# A minibinder along the β-sheet edge of SUMO

The starting design is a 93-residue minibinder that lays one strand along the sheet edge of its target, a metazoan small ubiquitin-related modifier (SUMO).

Target: MAEEKKSDEHINLKVTGQDGSVVHFKIKKNTPLRKLMSAYCERTGVKMGSMRFRFDGQPINETDTPSQLDMEDGDAIDVFQQQTGGHFKYFMKS

Starting design: SLIERLLDALYDLVRELFPDEPEDSDAFLMVMPEQPEGSEEGFLAEFDWYFDTLVRKKLENKSEEEIERIKRRMRERFRRAIREIRREEAAQQ

A model of the two together, with the target as the first chain:
């Protein structure tokens, strides 16, 4: 008899920038973190390849999921700008 | 927290709009930057960004008039959620 699984539930994550900014995400635990990283870059107006994302000091791969990295509700991801990352036209429009 | 509760409200609104959409769709990536002032207008501006950036692309087959109607309706419901959560927070003081 099948039981409800927790593997597809959503969790809350925080993405903390070097400027002290925080962006909250709620994502499914099996969602590739590429989607979080892409949304962060779009919201902040930076190019995807110009930023490094780390969890517990370790780089996050685009195919990693919160479940694969054992992330828990309320965990934080740190984001850093790469040295060669650029100046890139701010594209946030509404 | 306030922001986590707002993200729950956003999820519910999007699920009602797309009842059959897969959970890994960009529309179910809930995003809310922290607001220094925490104003209702600030949260509504973030809703506008979220809708226009992550939700609107799932509505490409609809006319602009239909999309704006959907956005307005969801925005009003999100505004009510903000007020309800704040009323509950005030009652805890």
């Amino acid at each position: 008899m099948a039981e409800e699984k927790k593997s597809d539930e959503h969790i809350n994550l925080k993405v903390t920038g070097q400027d002290g900014s925080v962006v909250h995400f709620k994502i499914k635990k099996n969602t590739p973190l590429r989607k979080l990283m892409s949304a962060y870059c779009e919201r902040t107006g930076v190019k995807m390849g110009s930023m490094r994302f780390r969890f517990d000091g370790q780089p996050i791969n685009e195919t990693d999921t919160p479940s694969q990295l054992d992330m828990e509700d309320g965990d934080a991801i740190d984001v850093f700008q790469q040295q060669t990352g650029g100046h890139f036209k701010y594209f946030m429009k509404s | 927290s306030l922001i986590e509760r707002l993200l729950d409200a956003l999820y519910d609104l999007v699920r009602e709009l797309f009842p059959d959409e897969p959970e890994d769709s960009d529309a179910f990536l809930m995003v809310m930057p922290e607001q220094p002032e925490g104003s209702e207008e600030g949260f509504l501006a973030e809703f506008d960004w979220y809708f226009d950036t992550l939700v609107r692309k799932k509505l490409e087959n609809k006319s602009e008039e239909e999309i704006e109607r959907i956005k307005r309706r969801m925005r009003e419901r999100f505004r009510r959620a903000i007020r309800e959560i704040r009323r509950e927070e005030a009652a805890q003081q």

Binder residues 30, 32 and 34 form backbone hydrogen bonds with target Lys26, His24 and Val22. The binder's first helix rests on the sheet, the loop before its strand reaches target Lys35, and its second helix meets target Glu42 and Arg43.

All structures and effects here come from computation, not experiment. Each candidate mutates the best binder so far, called the baseline, and is judged against it.

## The paired strand and flanking helices

The first candidate combines Ile3Met, where isoleucine touches target His24, with Pro33Tyr, where proline lies against target Val23 and Arg43. The predicted effect on binding is about neutral, and the baseline stays. Both new side chains keep the old partners. Binder Val31 gains target Arg43 while binder Leu29 loses target Phe25 and Ile27, changes that may offset each other.

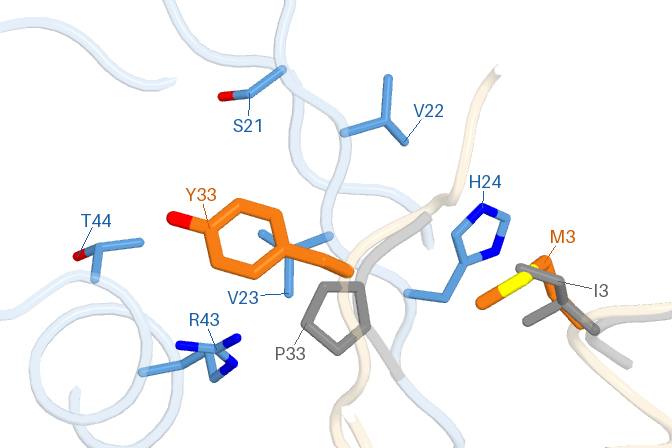
Pro33Tyr and Ile3Met near target Val23, His24 and Arg43, with old side chains gray, new ones orange and target residues blue. Here and below, any dashes link polar atoms that lie close in one sampled model; some don't hold up in repeat predictions, and the text doesn't count them.

Glu34Leu replaces a glutamate that pairs with the backbone of target Val22, rests against Val22 and His24, and hydrogen-bonds to that histidine. Incorporating it is predicted to reduce affinity, so it is dropped. The model no longer places the binder reliably. Leucine's side chain cannot hydrogen-bond, which suggests that the polar link to the histidine matters.

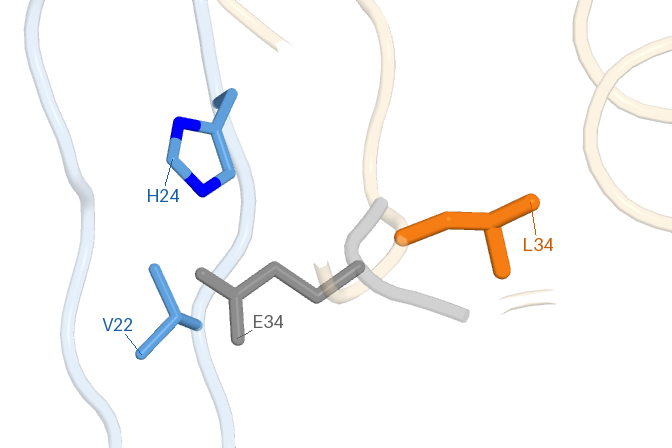
Glu34Leu beside target Val22 and His24.

Trp49Val changes the second-helix residue that covers target Glu42 and Arg43. Once it is in the sequence, expected affinity is lower, and tryptophan stays. No clear binding mode emerges. Valine is probably too short to span the aliphatic stems of those side chains as an indole can.

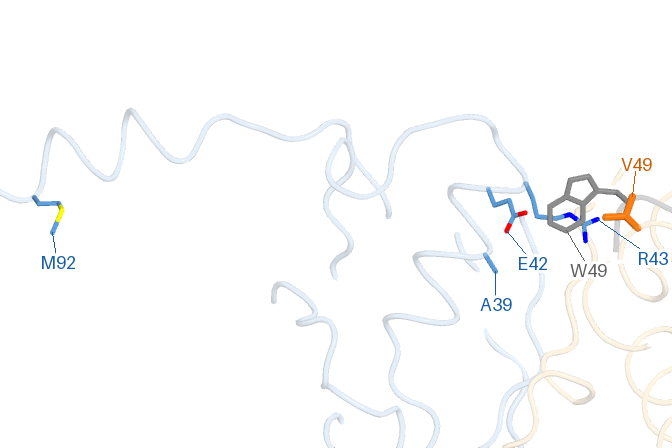
Trp49Val facing target Ala39, Glu42 and Arg43.

Ile3Val, Leu7Glu, Glu23Gln and Asp52Glu come together. Binder Ile3 and Leu7 share target His24, Leu7 also meets target Lys26, Glu23 touches target Lys28, and Asp52 has no regular partner. Predicted binding is severely impaired, and the set is discarded. The placement is uncertain. A carboxylate in leucine's packing site is a plausible culprit, though nothing isolates it.

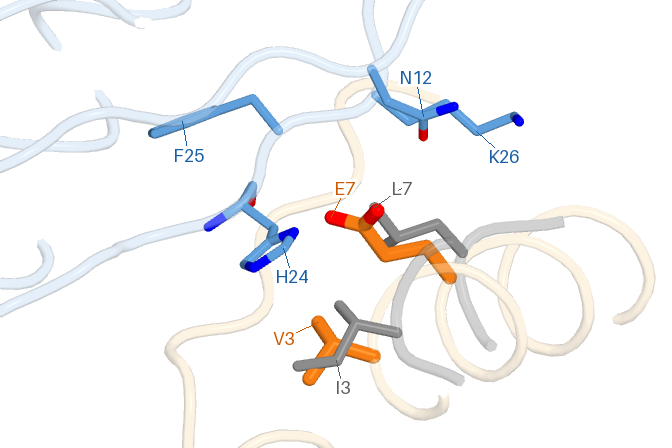
Leu7Glu and Ile3Val near target Asn12, His24 and Lys26.

## The groove between target strand and helix

Leu29Trp alters the loop residue lodged among target Phe25, Ile27, Lys35 and Leu36, while Glu34Phe replaces the partner of target Val22 and His24. This candidate is modelled as a weaker binder than the baseline and is set aside. It has no dependable pose. Tryptophan may crowd the groove, and phenylalanine cannot supply glutamate's side-chain hydrogen bond.

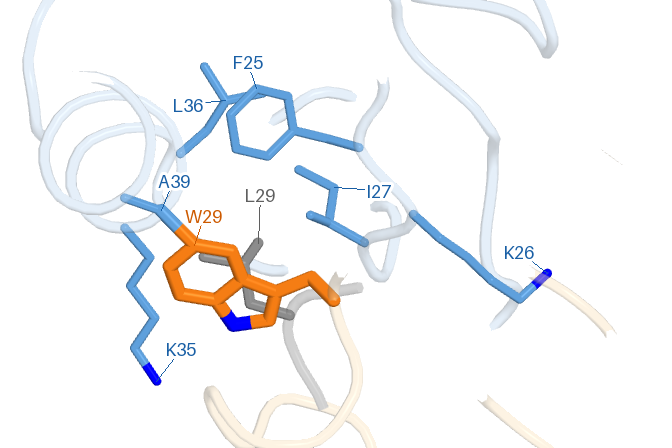
Leu29Trp among target Phe25, Ile27, Lys35 and Leu36.

Leu29Tyr changes the same groove residue, alongside Phe28Leu, where phenylalanine only grazes target His10 and Lys26. The pair behaves as a compromised binder in the prediction and is not kept. Binder Leu28 makes no lasting contact, and Tyr29 touches target Lys35 and Ala39 but not Phe25, Ile27 or Leu36. The larger ring may sit against the helix because it fits the groove poorly.

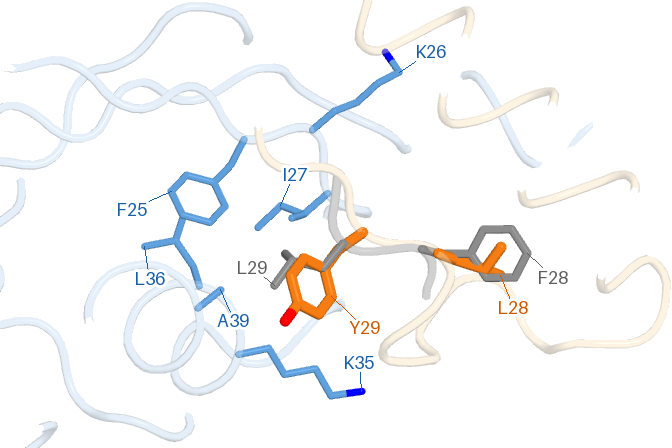
Leu29Tyr and Phe28Leu near target Phe25, Ile27, Lys35 and Ala39.

Another candidate carries Asp26Ser, Met30Arg, Glu34Lys and Glu46Asp. Binder Asp26 and Glu46 form salt bridges with target Lys35 and Arg43, respectively, Met30 lies along target Lys26, and Glu34 holds target Val22 and His24. The computed effect is a large reduction in binding, so the baseline stands. The model cannot settle the complex, perhaps because the binder loses acids and gains bases opposite a lysine-rich surface.

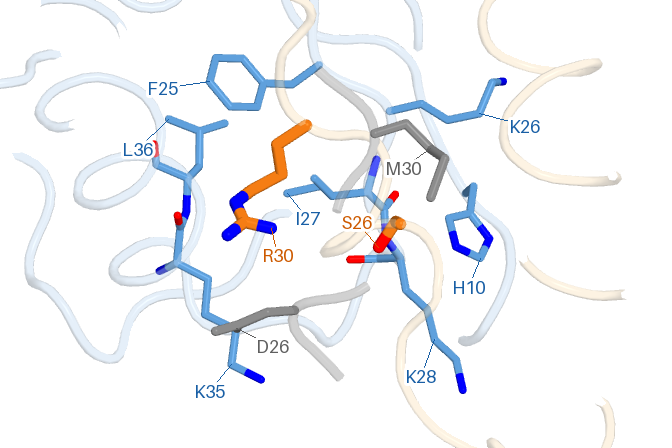
Met30Arg and Asp26Ser, overlaid on the earlier design's pose, near target Lys26 and Lys35.

Tyr11Phe removes the hydroxyl from a ring touching target His10, and Leu29Arg replaces the leucine in the groove. Incorporating both is expected to reduce affinity, and neither is retained. The new contacts cannot be read reliably. Arginine would bring positive charge into a largely hydrophobic site beside target Lys35, although the lost hydroxyl may also contribute.

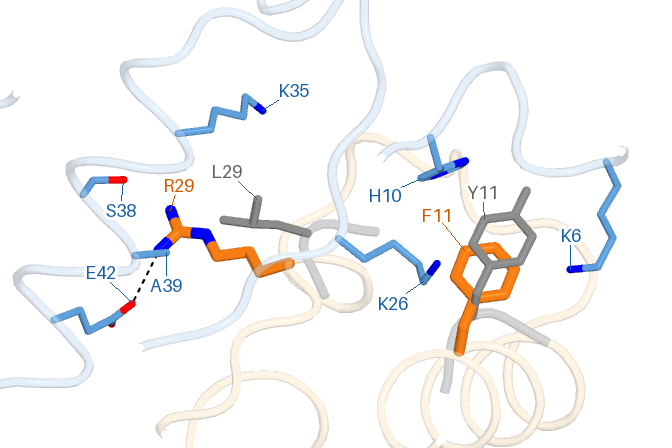
Leu29Arg and Tyr11Phe with target His10, Lys35 and Ala39.

## The helices and the loop before the strand

Leu7Ile changes the residue resting on target His24 and Lys26, and Thr53Gln the one against target Glu42. With both in place, predicted affinity is lower, so they are left behind. The binder's position becomes doubtful. Isoleucine branches closer to the backbone and glutamine is longer than threonine, so either could disturb a close fit.

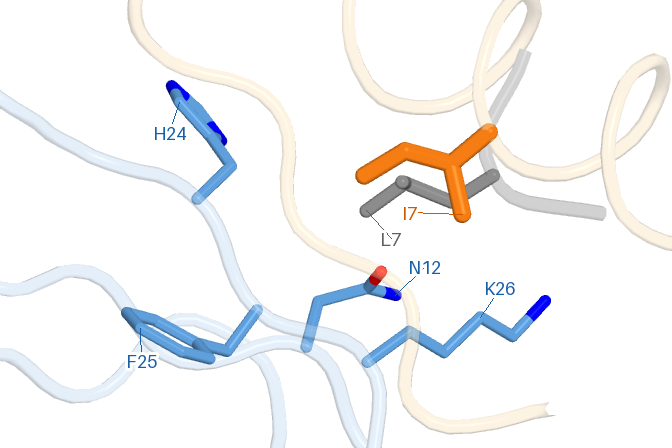
Leu7Ile beside target His24 and Lys26.

Asp24Glu lengthens a loop residue linked to target Lys35 by a backbone hydrogen bond. Modelled binding is essentially unchanged, and the baseline keeps aspartate. The bond survives, though binder Leu29 loses touch with target Phe25 and Ile27. Preserving both the charge and that bond probably makes the swap tolerable.

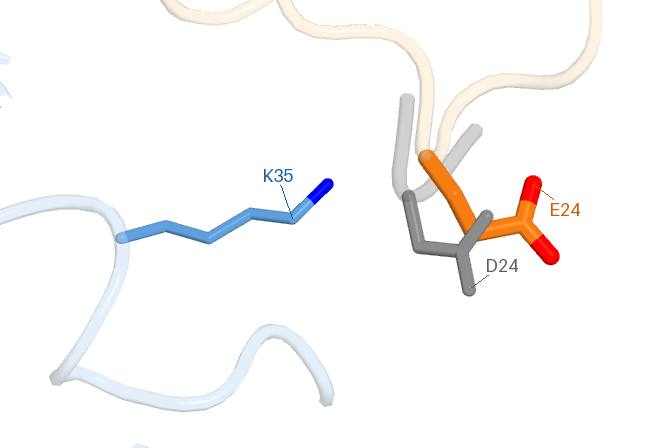
Asp24Glu next to target Lys35.

Glu4Tyr, Asp8Ala, Asp24Asn and Val31Ser are tried as a group. Binder Glu4 touches target Asn12 near the like-charged target Asp73, Asp8 forms a salt bridge with target Lys26, Asp24 bonds to target Lys35, and Val31 sits on target Phe25. The candidate is predicted to be much the weaker binder and is dropped. It finds no convincing orientation. Losing the acids, a hydrophobic strand contact, or both could account for that.

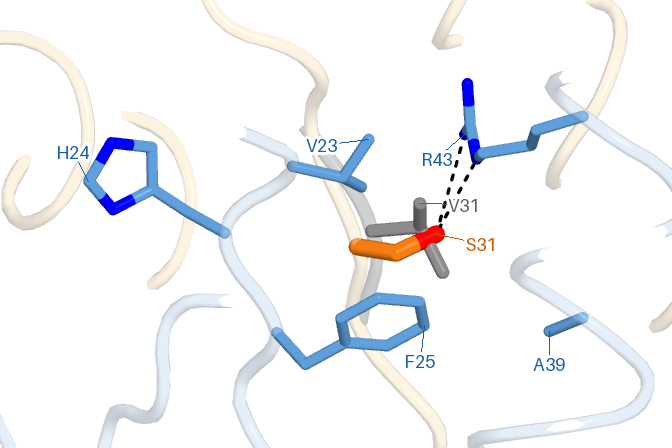
Val31Ser near target Val23, Phe25 and Arg43.

Glu23Arg reverses the charge of a residue touching target Lys28, while Met32Phe changes one whose backbone pairs with target His24. This candidate behaves as an improved binder in the model and becomes the baseline. Arg23 makes a backbone hydrogen bond with target His10, and Phe32 preserves the strand pairing. Binder Tyr11 gains target Lys26 and binder Val31 gains target Arg43, while Leu29 loses target Phe25. A reseated loop or phenylalanine's preference for strands could be responsible, but the two cannot be separated.

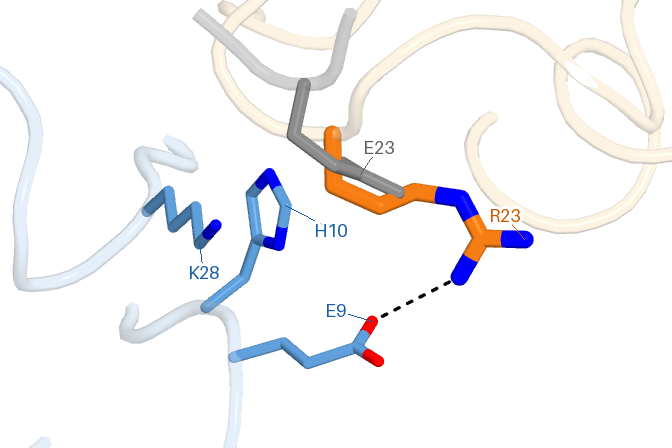
Glu23Arg with target Glu9, His10 and Lys28.

Ile3Val, Asp24Pro, Leu29Gln and Phe32Tyr are made on this baseline. Binder Ile3 and Phe32 engage target His24, Asp24 bonds to target Lys35, and Leu29 touches target Ile27 and Lys35. The predicted effect is a steep reduction in binding, and none is carried forward. No trustworthy pose remains. Proline could distort the loop, and glutamine may be too polar for the groove.

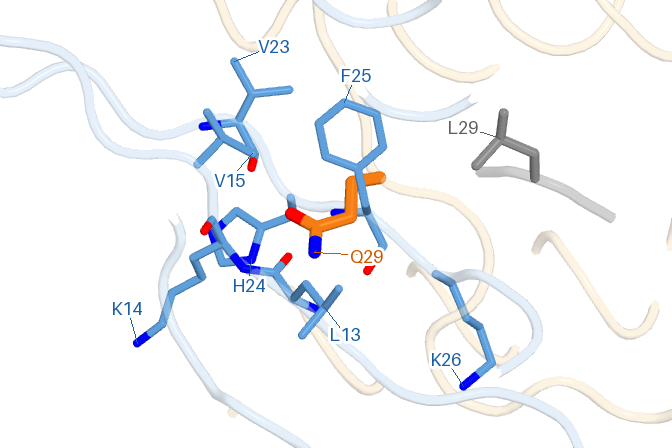
Leu29Gln, overlaid on the earlier design's pose, with target Val23, His24, Phe25 and Lys26.

Glu4Lys changes the acid near target Asn12 and Asp73, and Asp24Trp the one bonded to target Lys35. Incorporating them is predicted to cut affinity sharply, so both acids stay. The docking becomes ambiguous. Lysine might be expected to relieve repulsion from target Asp73, but any such benefit seems outweighed, perhaps by a bulky loop residue or the more positive net charge.

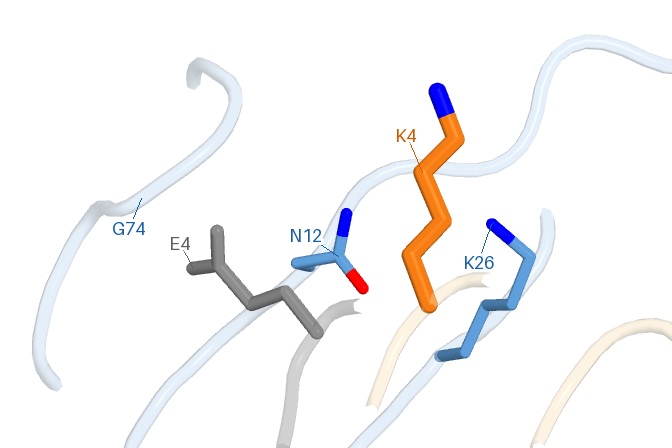
Glu4Lys near target Asn12, Lys26 and Gly74.

## The strand's side chains and their neighbors

Met30Glu alters a residue that pairs with the backbone of target Lys26 and also lies against that lysine. Once it is in the sequence, computed affinity is far lower, and methionine remains. Despite the prospect of a salt bridge, the binder has no well-defined placement. The position probably needs nonpolar packing along the lysine's stem, which could also shelter the backbone pairing.

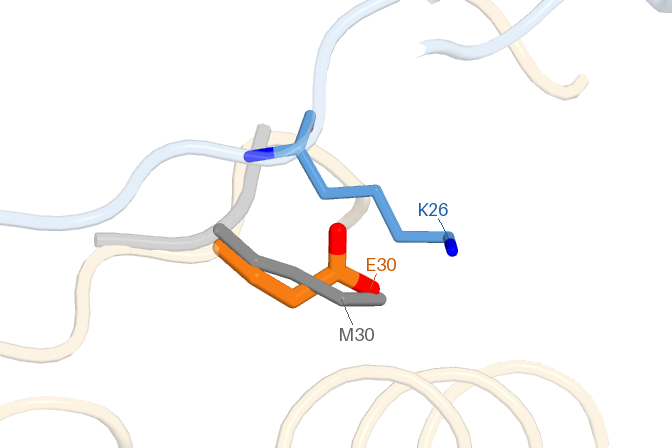
Met30Glu beside target Lys26.

Pro33Arg replaces the proline against target Val23 and Arg43. Predicted binding is greatly improved, and this candidate becomes the baseline. Arg33 keeps both partners and even brings its charge close to target Arg43, so the contacts do not explain the gain. Removing proline may relax the strand, but tyrosine brought no benefit here when paired with Ile3Met, so arginine's long, flexible chain may also matter.

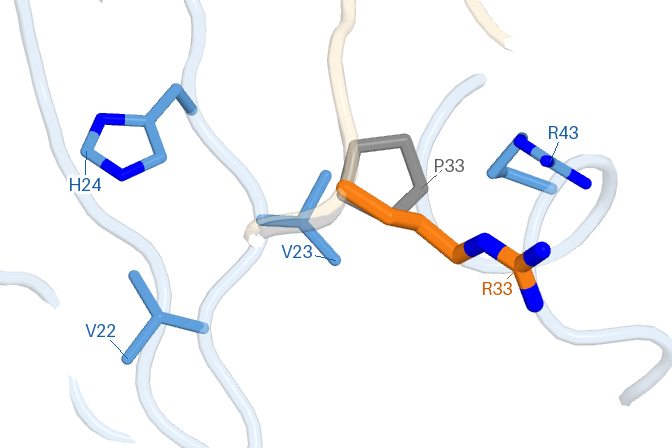
Pro33Arg alongside target Val23 and Arg43.

Arg23Lys changes a residue that now both bonds to target His10 and touches target Lys28, while Thr53Asn changes a neighbor of target Glu42. The candidate is predicted to be neither clearly stronger nor weaker, and the baseline holds. Lys23 keeps the backbone hydrogen bond but loses target Lys28, and Asn53 only brushes target Glu42. Those two packing contacts appear to contribute little.

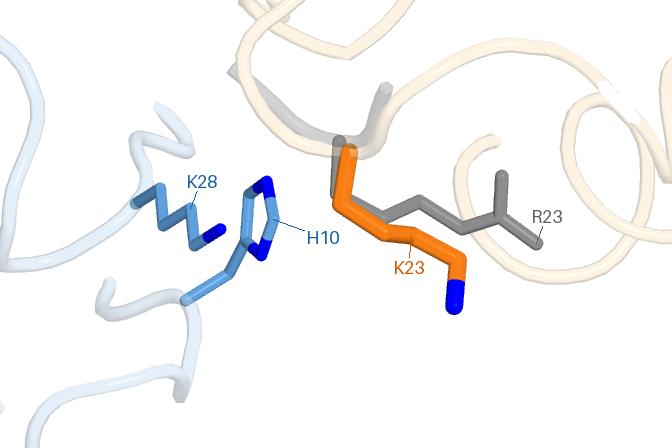
Arg23Lys near target His10 and Lys28.

Glu34Leu returns on the current baseline, where glutamate still pairs with and touches target Val22 and hydrogen-bonds to target His24. The variant behaves as a badly compromised binder in the model and is discarded. This time the pose is readable: leucine keeps both interactions with target Val22 but loses the histidine bond. That strengthens the case for a polar side chain here.

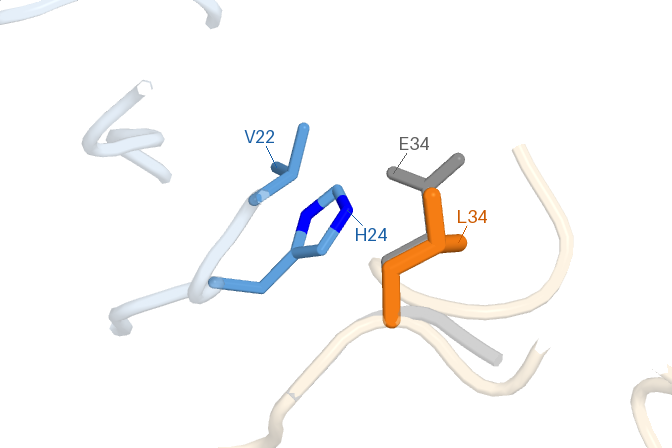
Glu34Leu with target Val22 and His24.

Asp8Glu, Leu29Val, Met30Leu and Ala45Glu are combined. Binder Asp8 forms a salt bridge with target Lys26, Leu29 touches target Ile27 and Lys35, Met30 pairs with target Lys26, and Ala45 has no consistent contact. The predicted effect is an improvement, and all four enter the baseline. Val29 reaches target Phe25 as well as Ile27 and Lys35, and Leu30 keeps methionine's interactions. Glu8 only skims target Lys26, and Glu45 finds no steady partner. Binder Arg23 and Phe28 lose backbone hydrogen bonds with target His10, and Val31 loses target Arg43. A better fit in the groove may outweigh these losses, but no single mutation can take the credit.

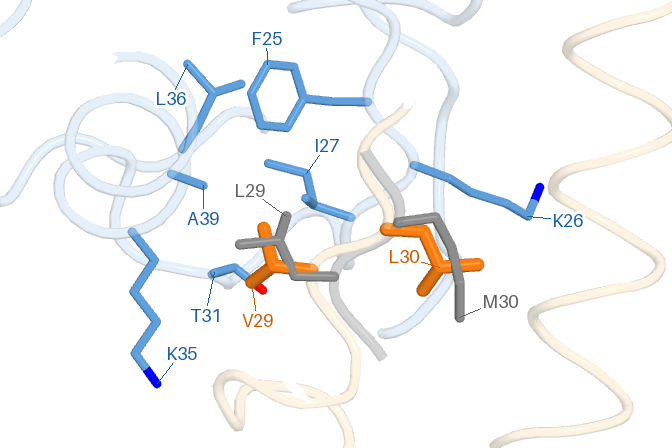
Leu29Val and Met30Leu among target Phe25, Lys26, Ile27 and Lys35.

## The interface as a whole

The best design carries Asp8Glu, Glu23Arg, Leu29Val, Met30Leu, Met32Phe, Pro33Arg and Ala45Glu. Its interface is modelled with confidence, and its predicted binding is far better than that of the start.

Final design: SLIERLLEALYDLVRELFPDEPRDSDAFVLVFREQPEGSEEGFLEEFDWYFDTLVRKKLENKSEEEIERIKRRMRERFRRAIREIRREEAAQQ

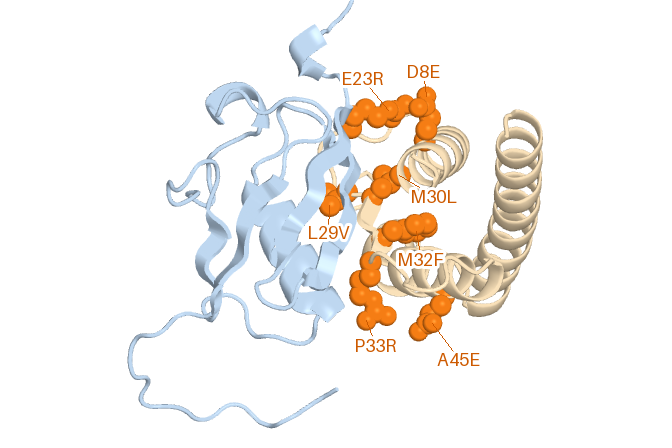
The final complex, with the target pale blue, the binder pale orange and side chains that differ from the start as orange spheres.

The predictions favor a binder that extends SUMO's sheet, pairing positions 30, 32 and 34 with target Lys26, His24 and Val22. Single mutations give the firmest preferences: arginine over proline at 33, glutamate at 34 to hydrogen-bond with target His24, and tryptophan at 49 across target Glu42 and Arg43. Position 30 suits a nonpolar chain such as methionine or leucine.

Less directly, the predictions favor compact aliphatic residues at 29 and 31 against target Phe25, leucine at 7, and the pairing of binder Arg23 with Phe32. The best design also keeps acids at 24 and 26 near target Lys35, and at 46 opposite target Arg43.

The changes to avoid, on these predictions, are charge at 30, a hydrophobic residue at 34, a small one at 49, and probably bulky or polar residues at 29 or the removal of several acids at once. Charge matching alone is a poor guide: along the strand, the modelled target accepts an arginine beside its own Arg43 yet disfavors a glutamate beside its Lys26.